Student: What is the target, and where does the binder sit?

Tutor: It is the protein component of ribonuclease P from the Patescibacteria group. The site is a stretch of beta sheet with neighbouring helices and loops, where hydrophobic side chains lie among several lysines. All structures and binding outcomes here are computed predictions, with nothing measured in an experiment.

Student: The target sequence is: MLKKINRLTKKKEFENVHKKGRPSFDKIMGVKTVGNELKLNRFGIIVSIKISKQAVIRNKVKRRLREAVRLEIDDLKPGNDIIIITLPLIKSCELKDISDSLKKHFYRLYLYKTKR

The starting minibinder, 77 residues long, is: HFSAERRLFAELSARYERVEDYLPAESFSLAYMKLEAVAVGLREGLGSPAVTRELLSEVRDIVEAGERRRAIEEANQ

In silico complex, binder last:
């Protein structure tokens, strides 16, 4: 779903976002972002084992988060490293709840393109 | 009103800092951001003690895994 070039993979990349980035939290997820020096966005999507011991449920949440990101990625400014983590209440959410939360975080973090 | 949670938060934060270099990227990020979420909640009065304890329980599991990794690596030196 996300291309390899759009993924955070190295620990130093995660460290940079955490040390320099700006956070946004709600009841179901946390999002943190910092500018990078690239012409694209990179995402780290992390689903906690604590939301469910069942891999099927964790994979469903991860798939829904990835889809929500994919739906928004073309509307976002390029050049950001973005980490998304789950919080426990996300297991009870439908795709719409997850998508609405993600959009709100992206708006609060000034990630959307200016149309004019 | 949150005094036990504040004490646990401080303990786990200190332990996390001592082991963070031994954690893989996903565990590092989960613990970091869950500690940050707890800090925000405690400072702003958001959430509940039960939610705070649940977040700290996962952080505790990650920290304990990091302590085991550190001990193994130091034994192999």
């Amino acid at each position: 779903m996300l291309k390899k070039i759009n993924r955070l993979t190295k620990k130093k990349e995660f460290e940079n976002v955490h040390k320099k980035g700006r956070p946004s939290f709600d009841k179901i997820m946390g999002v943190k972002t910092v500018g990078n020096e690239l012409k694209l966005n990179r995402f780290g999507i992390i689903v906690s084992i604590k939301i469910s011991k069942q891999a099927v449920i964790r994979n469903k949440v991860k798939r829904r988060l990835r889809e929500a990101v994919r739906l928004e990625i073309d509307d976002l400014k390029p050049g950001n490293d973005i980490i998304i983590i789950t919080l426990p209440l996300i297991k009870s959410c439908e795709l719409k709840d997850i998508s609405d939360s993600l959009k709100k975080h992206f708006y609060r973090l000034y990630l959307y393109k200016t149309k004019r | 009103h949150f005094s036990a949670e504040r004490r646990l938060f401080a303990e786990l934060s200190a332990r996390y800092e001592r082991v963070e270099d031994y954690l893989p990227a996903e565990s590092f990020s989960l613990a970091y951001m869950k500690l940050e979420a707890v800090a925000v909640g405690l400072r702003e009065g958001l959430g509940s003690p039960a939610v705070t304890r649940e977040l700290l329980s996962e952080v505790r599991d990650i920290v304990e895994a990091g302590e085991r990794r550190r001990a193994i690596e130091e034994a192999n030196q």

What does F28H do in the binder's second helix?

Tutor: It is predicted to be very harmful. In the parent, meaning the best design so far, F28 rests against target K11, F14, E15 and H18. With histidine, the model cannot place the binder reliably. This patch probably needs the larger, more hydrophobic ring.

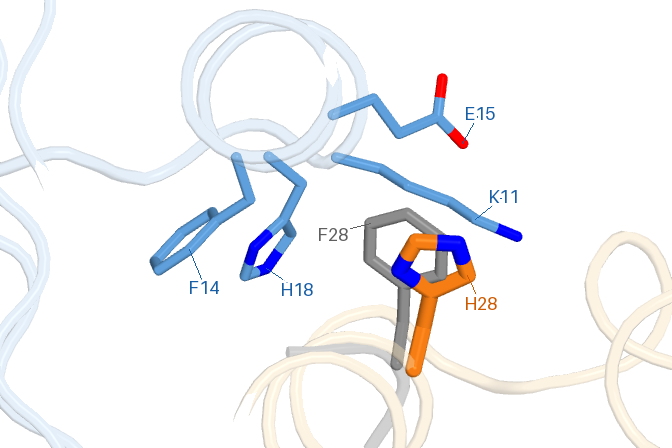
F28H beside target K11, F14, E15 and H18, with the old side chain gray, the new one orange and target residues blue. Only one of the repeated predictions is pictured each time, with dashes for its possible hydrogen bonds; the description keeps to bonds found in a majority of the models.

Student: And L30Q, on the same helix?

Tutor: That design is expected to be a weaker binder. Leucine touches target I46, S48 and I85, while glutamine keeps only the two isoleucines. A polar amide is presumably a poor partner for them.

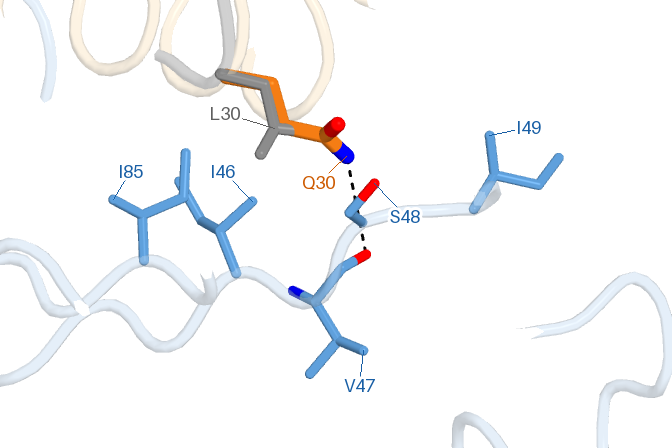
L30Q with target I46, S48 and I85.

Student: What about E58M, in the third helix?

Tutor: It is far less likely to bind, by the model. Glutamate hydrogen-bonds to target S48 and lies against K50. Methionine offers neither its charge nor its oxygen atoms, which may be why no dependable binding arrangement emerges.

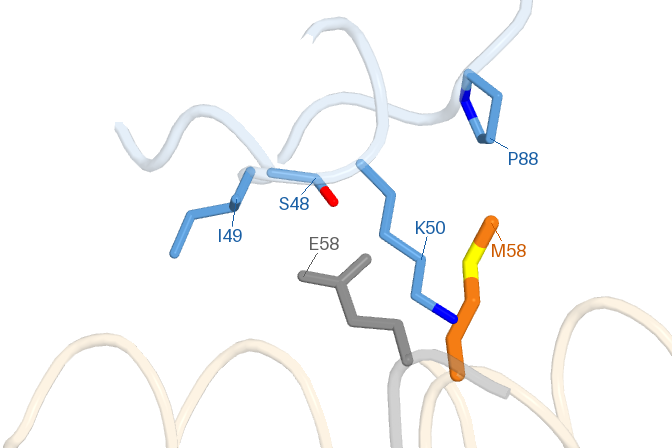
E58M with target S48, I49, K50 and P88.

Student: How does L55Y fare, a turn earlier?

Tutor: We should expect a much weaker binder. Leucine sits against target P88, and with tyrosine the binder's placement becomes uncertain. The ring may be too bulky for that space.

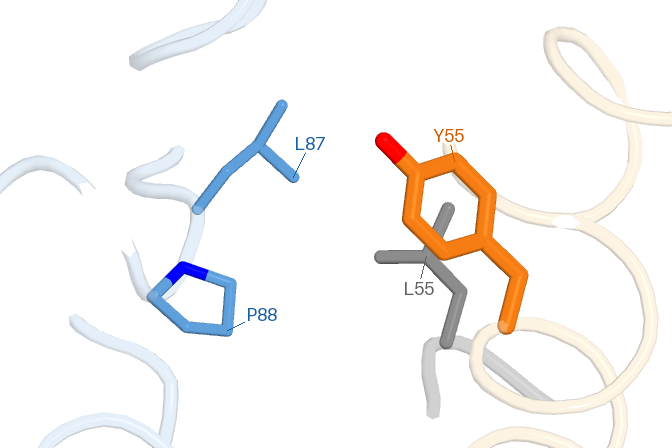
L55Y near target L87 and P88.

Student: And L55I?

Tutor: This edit is predicted to be helpful, and the design becomes the parent. Isoleucine keeps the contact with target P88, while binder E54 gains a salt bridge to target K91. Its different branching may seat the helix better without adding bulk.

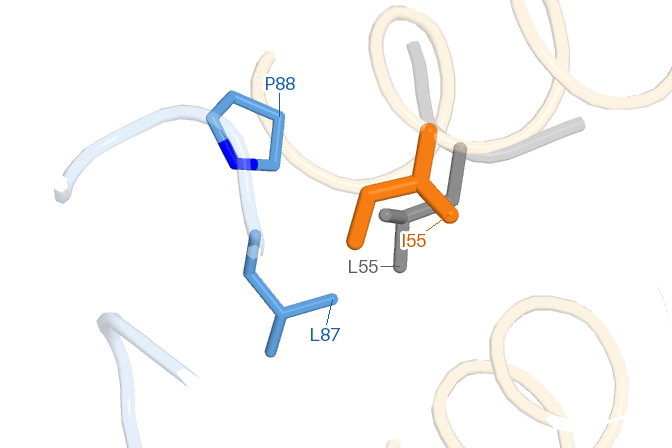
L55I near target L87 and P88.

Student: What happens with E54D next door?

Tutor: It is predicted to be harmless but no improvement, so the parent stays. Aspartate still touches target P88 but loses the bridge to K91, and binder F28 slips off target F14. That suggests the bridge is not the main benefit of L55I.

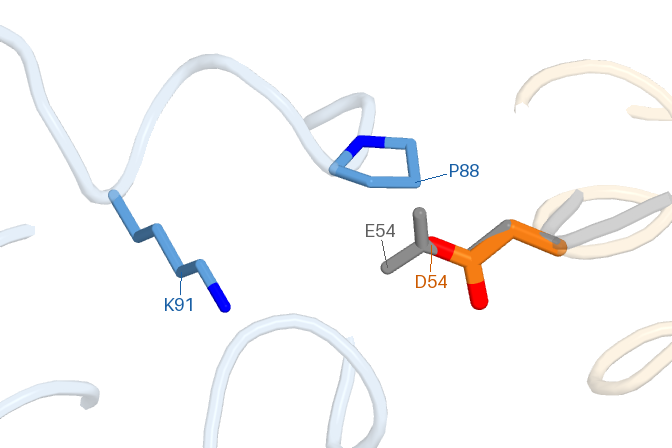
E54D with target P88 and K91.

Student: What about E20K, in the first helix?

Tutor: The design is far more likely to bind, by the model, and takes over as parent. Either residue hydrogen-bonds to target K11 through its backbone, and binder F28 and S29 actually lose contact with target F14. The contacts do not explain this gain.

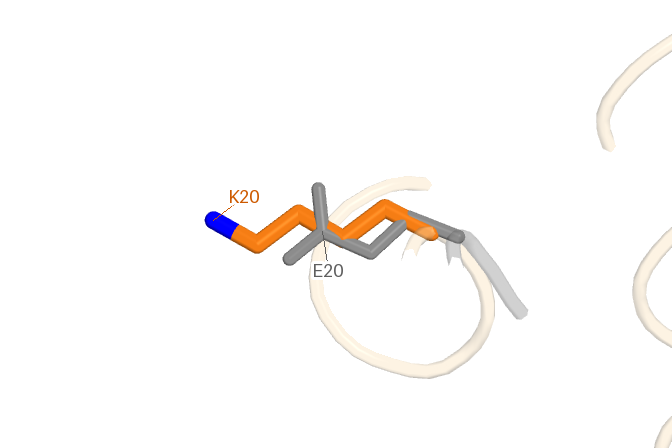
E20K, with no target residue close enough to be drawn.

Student: And E64D, in the third helix?

Tutor: Predicted binding is about the same, and the edit is not kept. Neither residue has a lasting contact with the target, so shortening the side chain probably matters little.

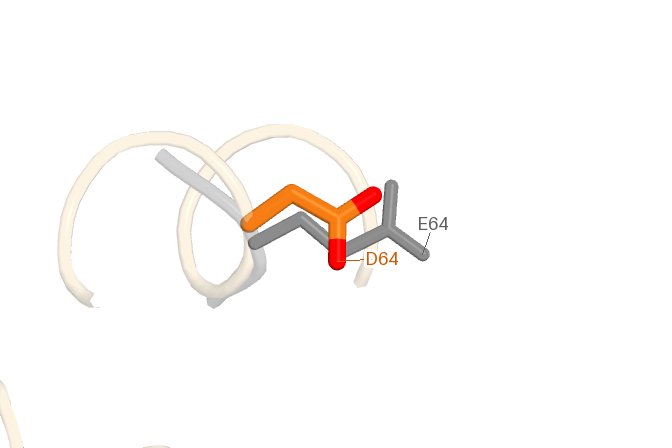
E64D, with no target residue close enough to be drawn.

Student: What does E58Q do?

Tutor: It is expected to give a weaker binder. The parent's glutamate hydrogen-bonds to target S48 and the backbone of I49. Glutamine loses both, though it stays against target K50. Binder S57 also loses its hydrogen bond to that lysine, while binder E36 picks up target P23. Since glutamine is similar in size, the negative charge seems to matter.

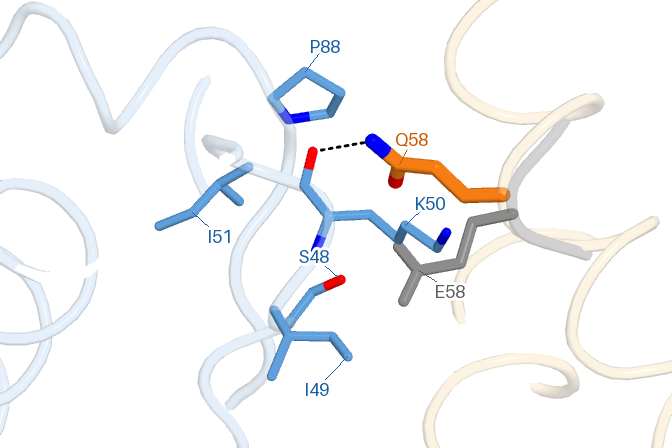
E58Q with target S48, I49 and K50.

Student: How about K34E, in the second helix?

Tutor: The charge reversal is predicted to be harmless, with no gain, so the parent keeps lysine. That lysine hydrogen-bonds to target S48 and touches L87, whereas glutamate only grazes S48, I85 and L87. Binder E58 gains a hydrogen bond to the backbone of target K50, which might compensate.

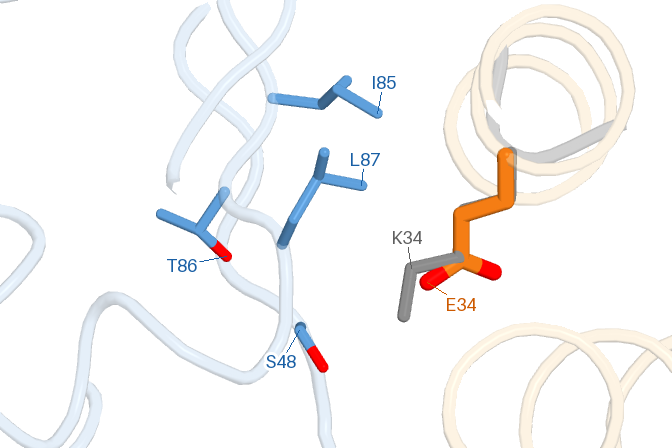
K34E with target S48, I85, T86 and L87.

Student: And L30F?

Tutor: By the model, this design is much less likely to bind. Phenylalanine keeps leucine's contacts with target I46 and S48 but loses I85. Binder K34 shifts from target S48 to I85 and the T86 backbone, and binder E58 fits less snugly against S48. Although binder S29 gains target F14, the larger ring seems to disturb the surrounding fit.

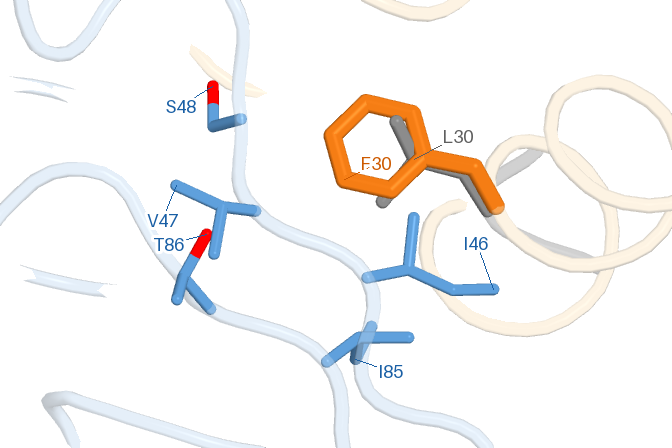
L30F with target I46, V47, S48, I85 and T86.

Student: What about A25E, near the start of that helix?

Tutor: It is predicted to be very harmful. Alanine nestles against target K11 and F14, but glutamate keeps only K11, and binder E58 loses its packing against target S48. Even beside a lysine, this spot appears to suit a small nonpolar group better than a long acidic one.

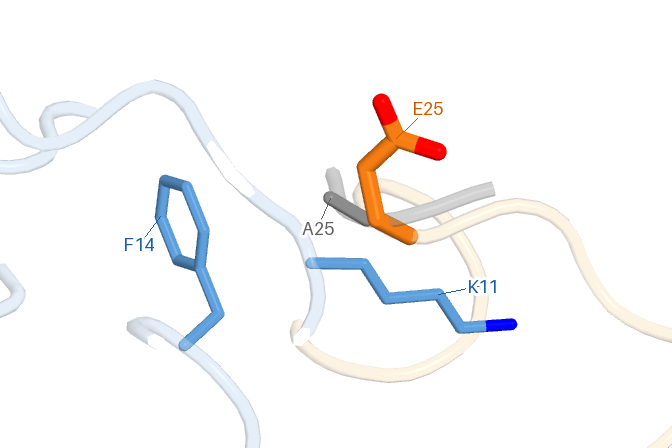
A25E with target K11 and F14.

Student: What does G47F do, in the loop after the second helix?

Tutor: This design is expected to be a stronger binder and becomes the parent. Glycine has no stable contact, whereas phenylalanine reaches target K27 and L87. Binder L46 also gains target F25, and binder F28 and S29 regain target F14. The ring probably extends the interface by covering a leucine and the hydrocarbon part of a lysine.

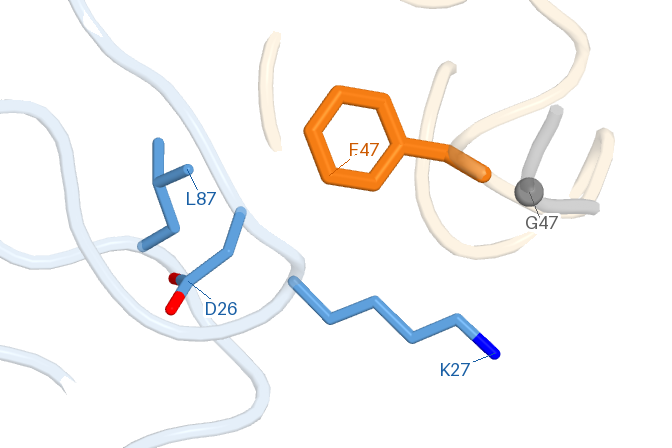
G47F with target D26, K27 and L87.

Student: And S29E, back in the second helix?

Tutor: A much weaker binder is expected. Serine touches target F14 and hydrogen-bonds to H18. Glutamate leaves H18 and lies among target F14, I46 and I83, where burying a charge is probably costly. Binder F28 also loses target F14, and binder M33 loses target H18.

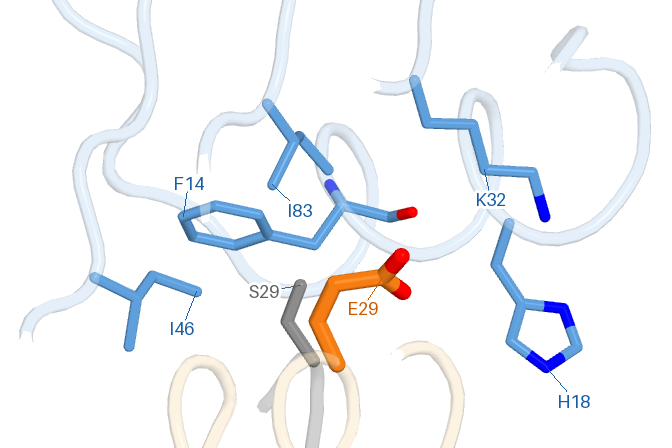
S29E with target F14, H18, K32, I46 and I83.

Student: How does E58H fare?

Tutor: It is predicted to be harmful. Histidine retains the hydrogen bond to target S48 and the contact with K50, but binder S57 loses its bond to K50 and binder S29 leaves target F14. As with methionine and glutamine, the missing negative charge is a plausible cause.

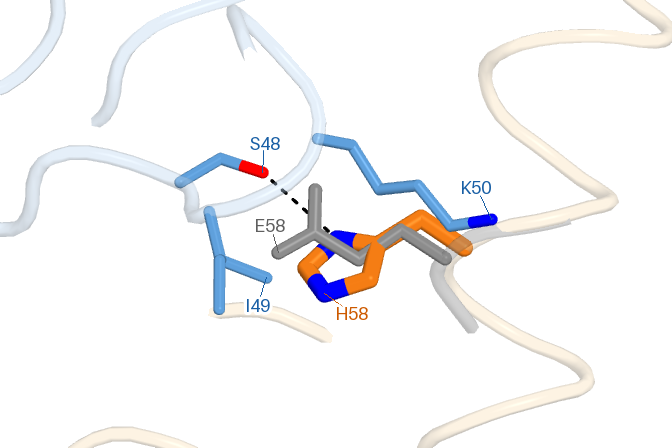
E58H with target S48, I49 and K50.

Student: What does L30F do in the parent that carries G47F?

Tutor: The design is less likely to bind, by the model. This time the ring keeps target I46, S48 and I85. Yet binder K34 again trades target S48 for the T86 backbone, and binder E58 again loses packing against S48. Touching the same residues apparently does not guarantee the same fit.

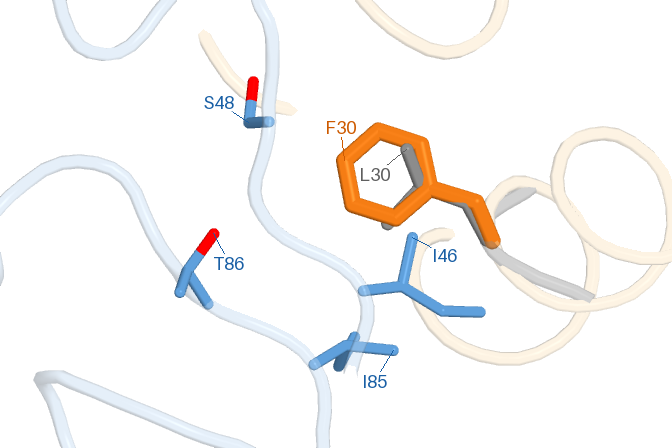
L30F with target I46, S48, I85 and T86.

Student: Which design comes out best overall?

Tutor: The one carrying L55I, E20K and G47F, which is expected to be a much stronger binder than the start and has a confidently predicted interface. Its sequence is: HFSAERRLFAELSARYERVKDYLPAESFSLAYMKLEAVAVGLREGLFSPAVTREILSEVRDIVEAGERRRAIEEANQ

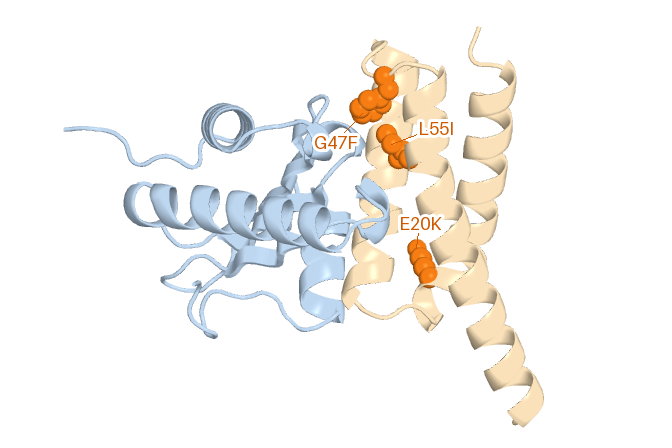
The whole final complex, with the target pale blue, the binder pale orange and the side chains from E20K, G47F and L55I as orange spheres.

Student: So what does this target want from a binder?

Tutor: The predictions favor a closely fitted second helix. It has small A25 against target K11 and F14, aromatic F28 and small polar S29 beside target H18, and medium-sized, hydrophobic L30 on target I46 and I85. Binder M33 also lies across the sheet and binder E36 pairs with target K32, though no edit tests them.

On the third helix, they favor isoleucine at 55 against target P88 and negatively charged glutamate at 58 beside target S48 and K50. They also favor phenylalanine at loop position 47, reaching target K27 and L87, and lysine at binder position 20, for reasons that remain unclear. Binder positions 34, 54 and 64 tolerate the one edit tried at each.

The predictions argue against glutamate at binder positions 25 and 29, the more polar histidine at 28 or glutamine at 30, aromatic bulk at 30 and 55, and removing the charge at 58.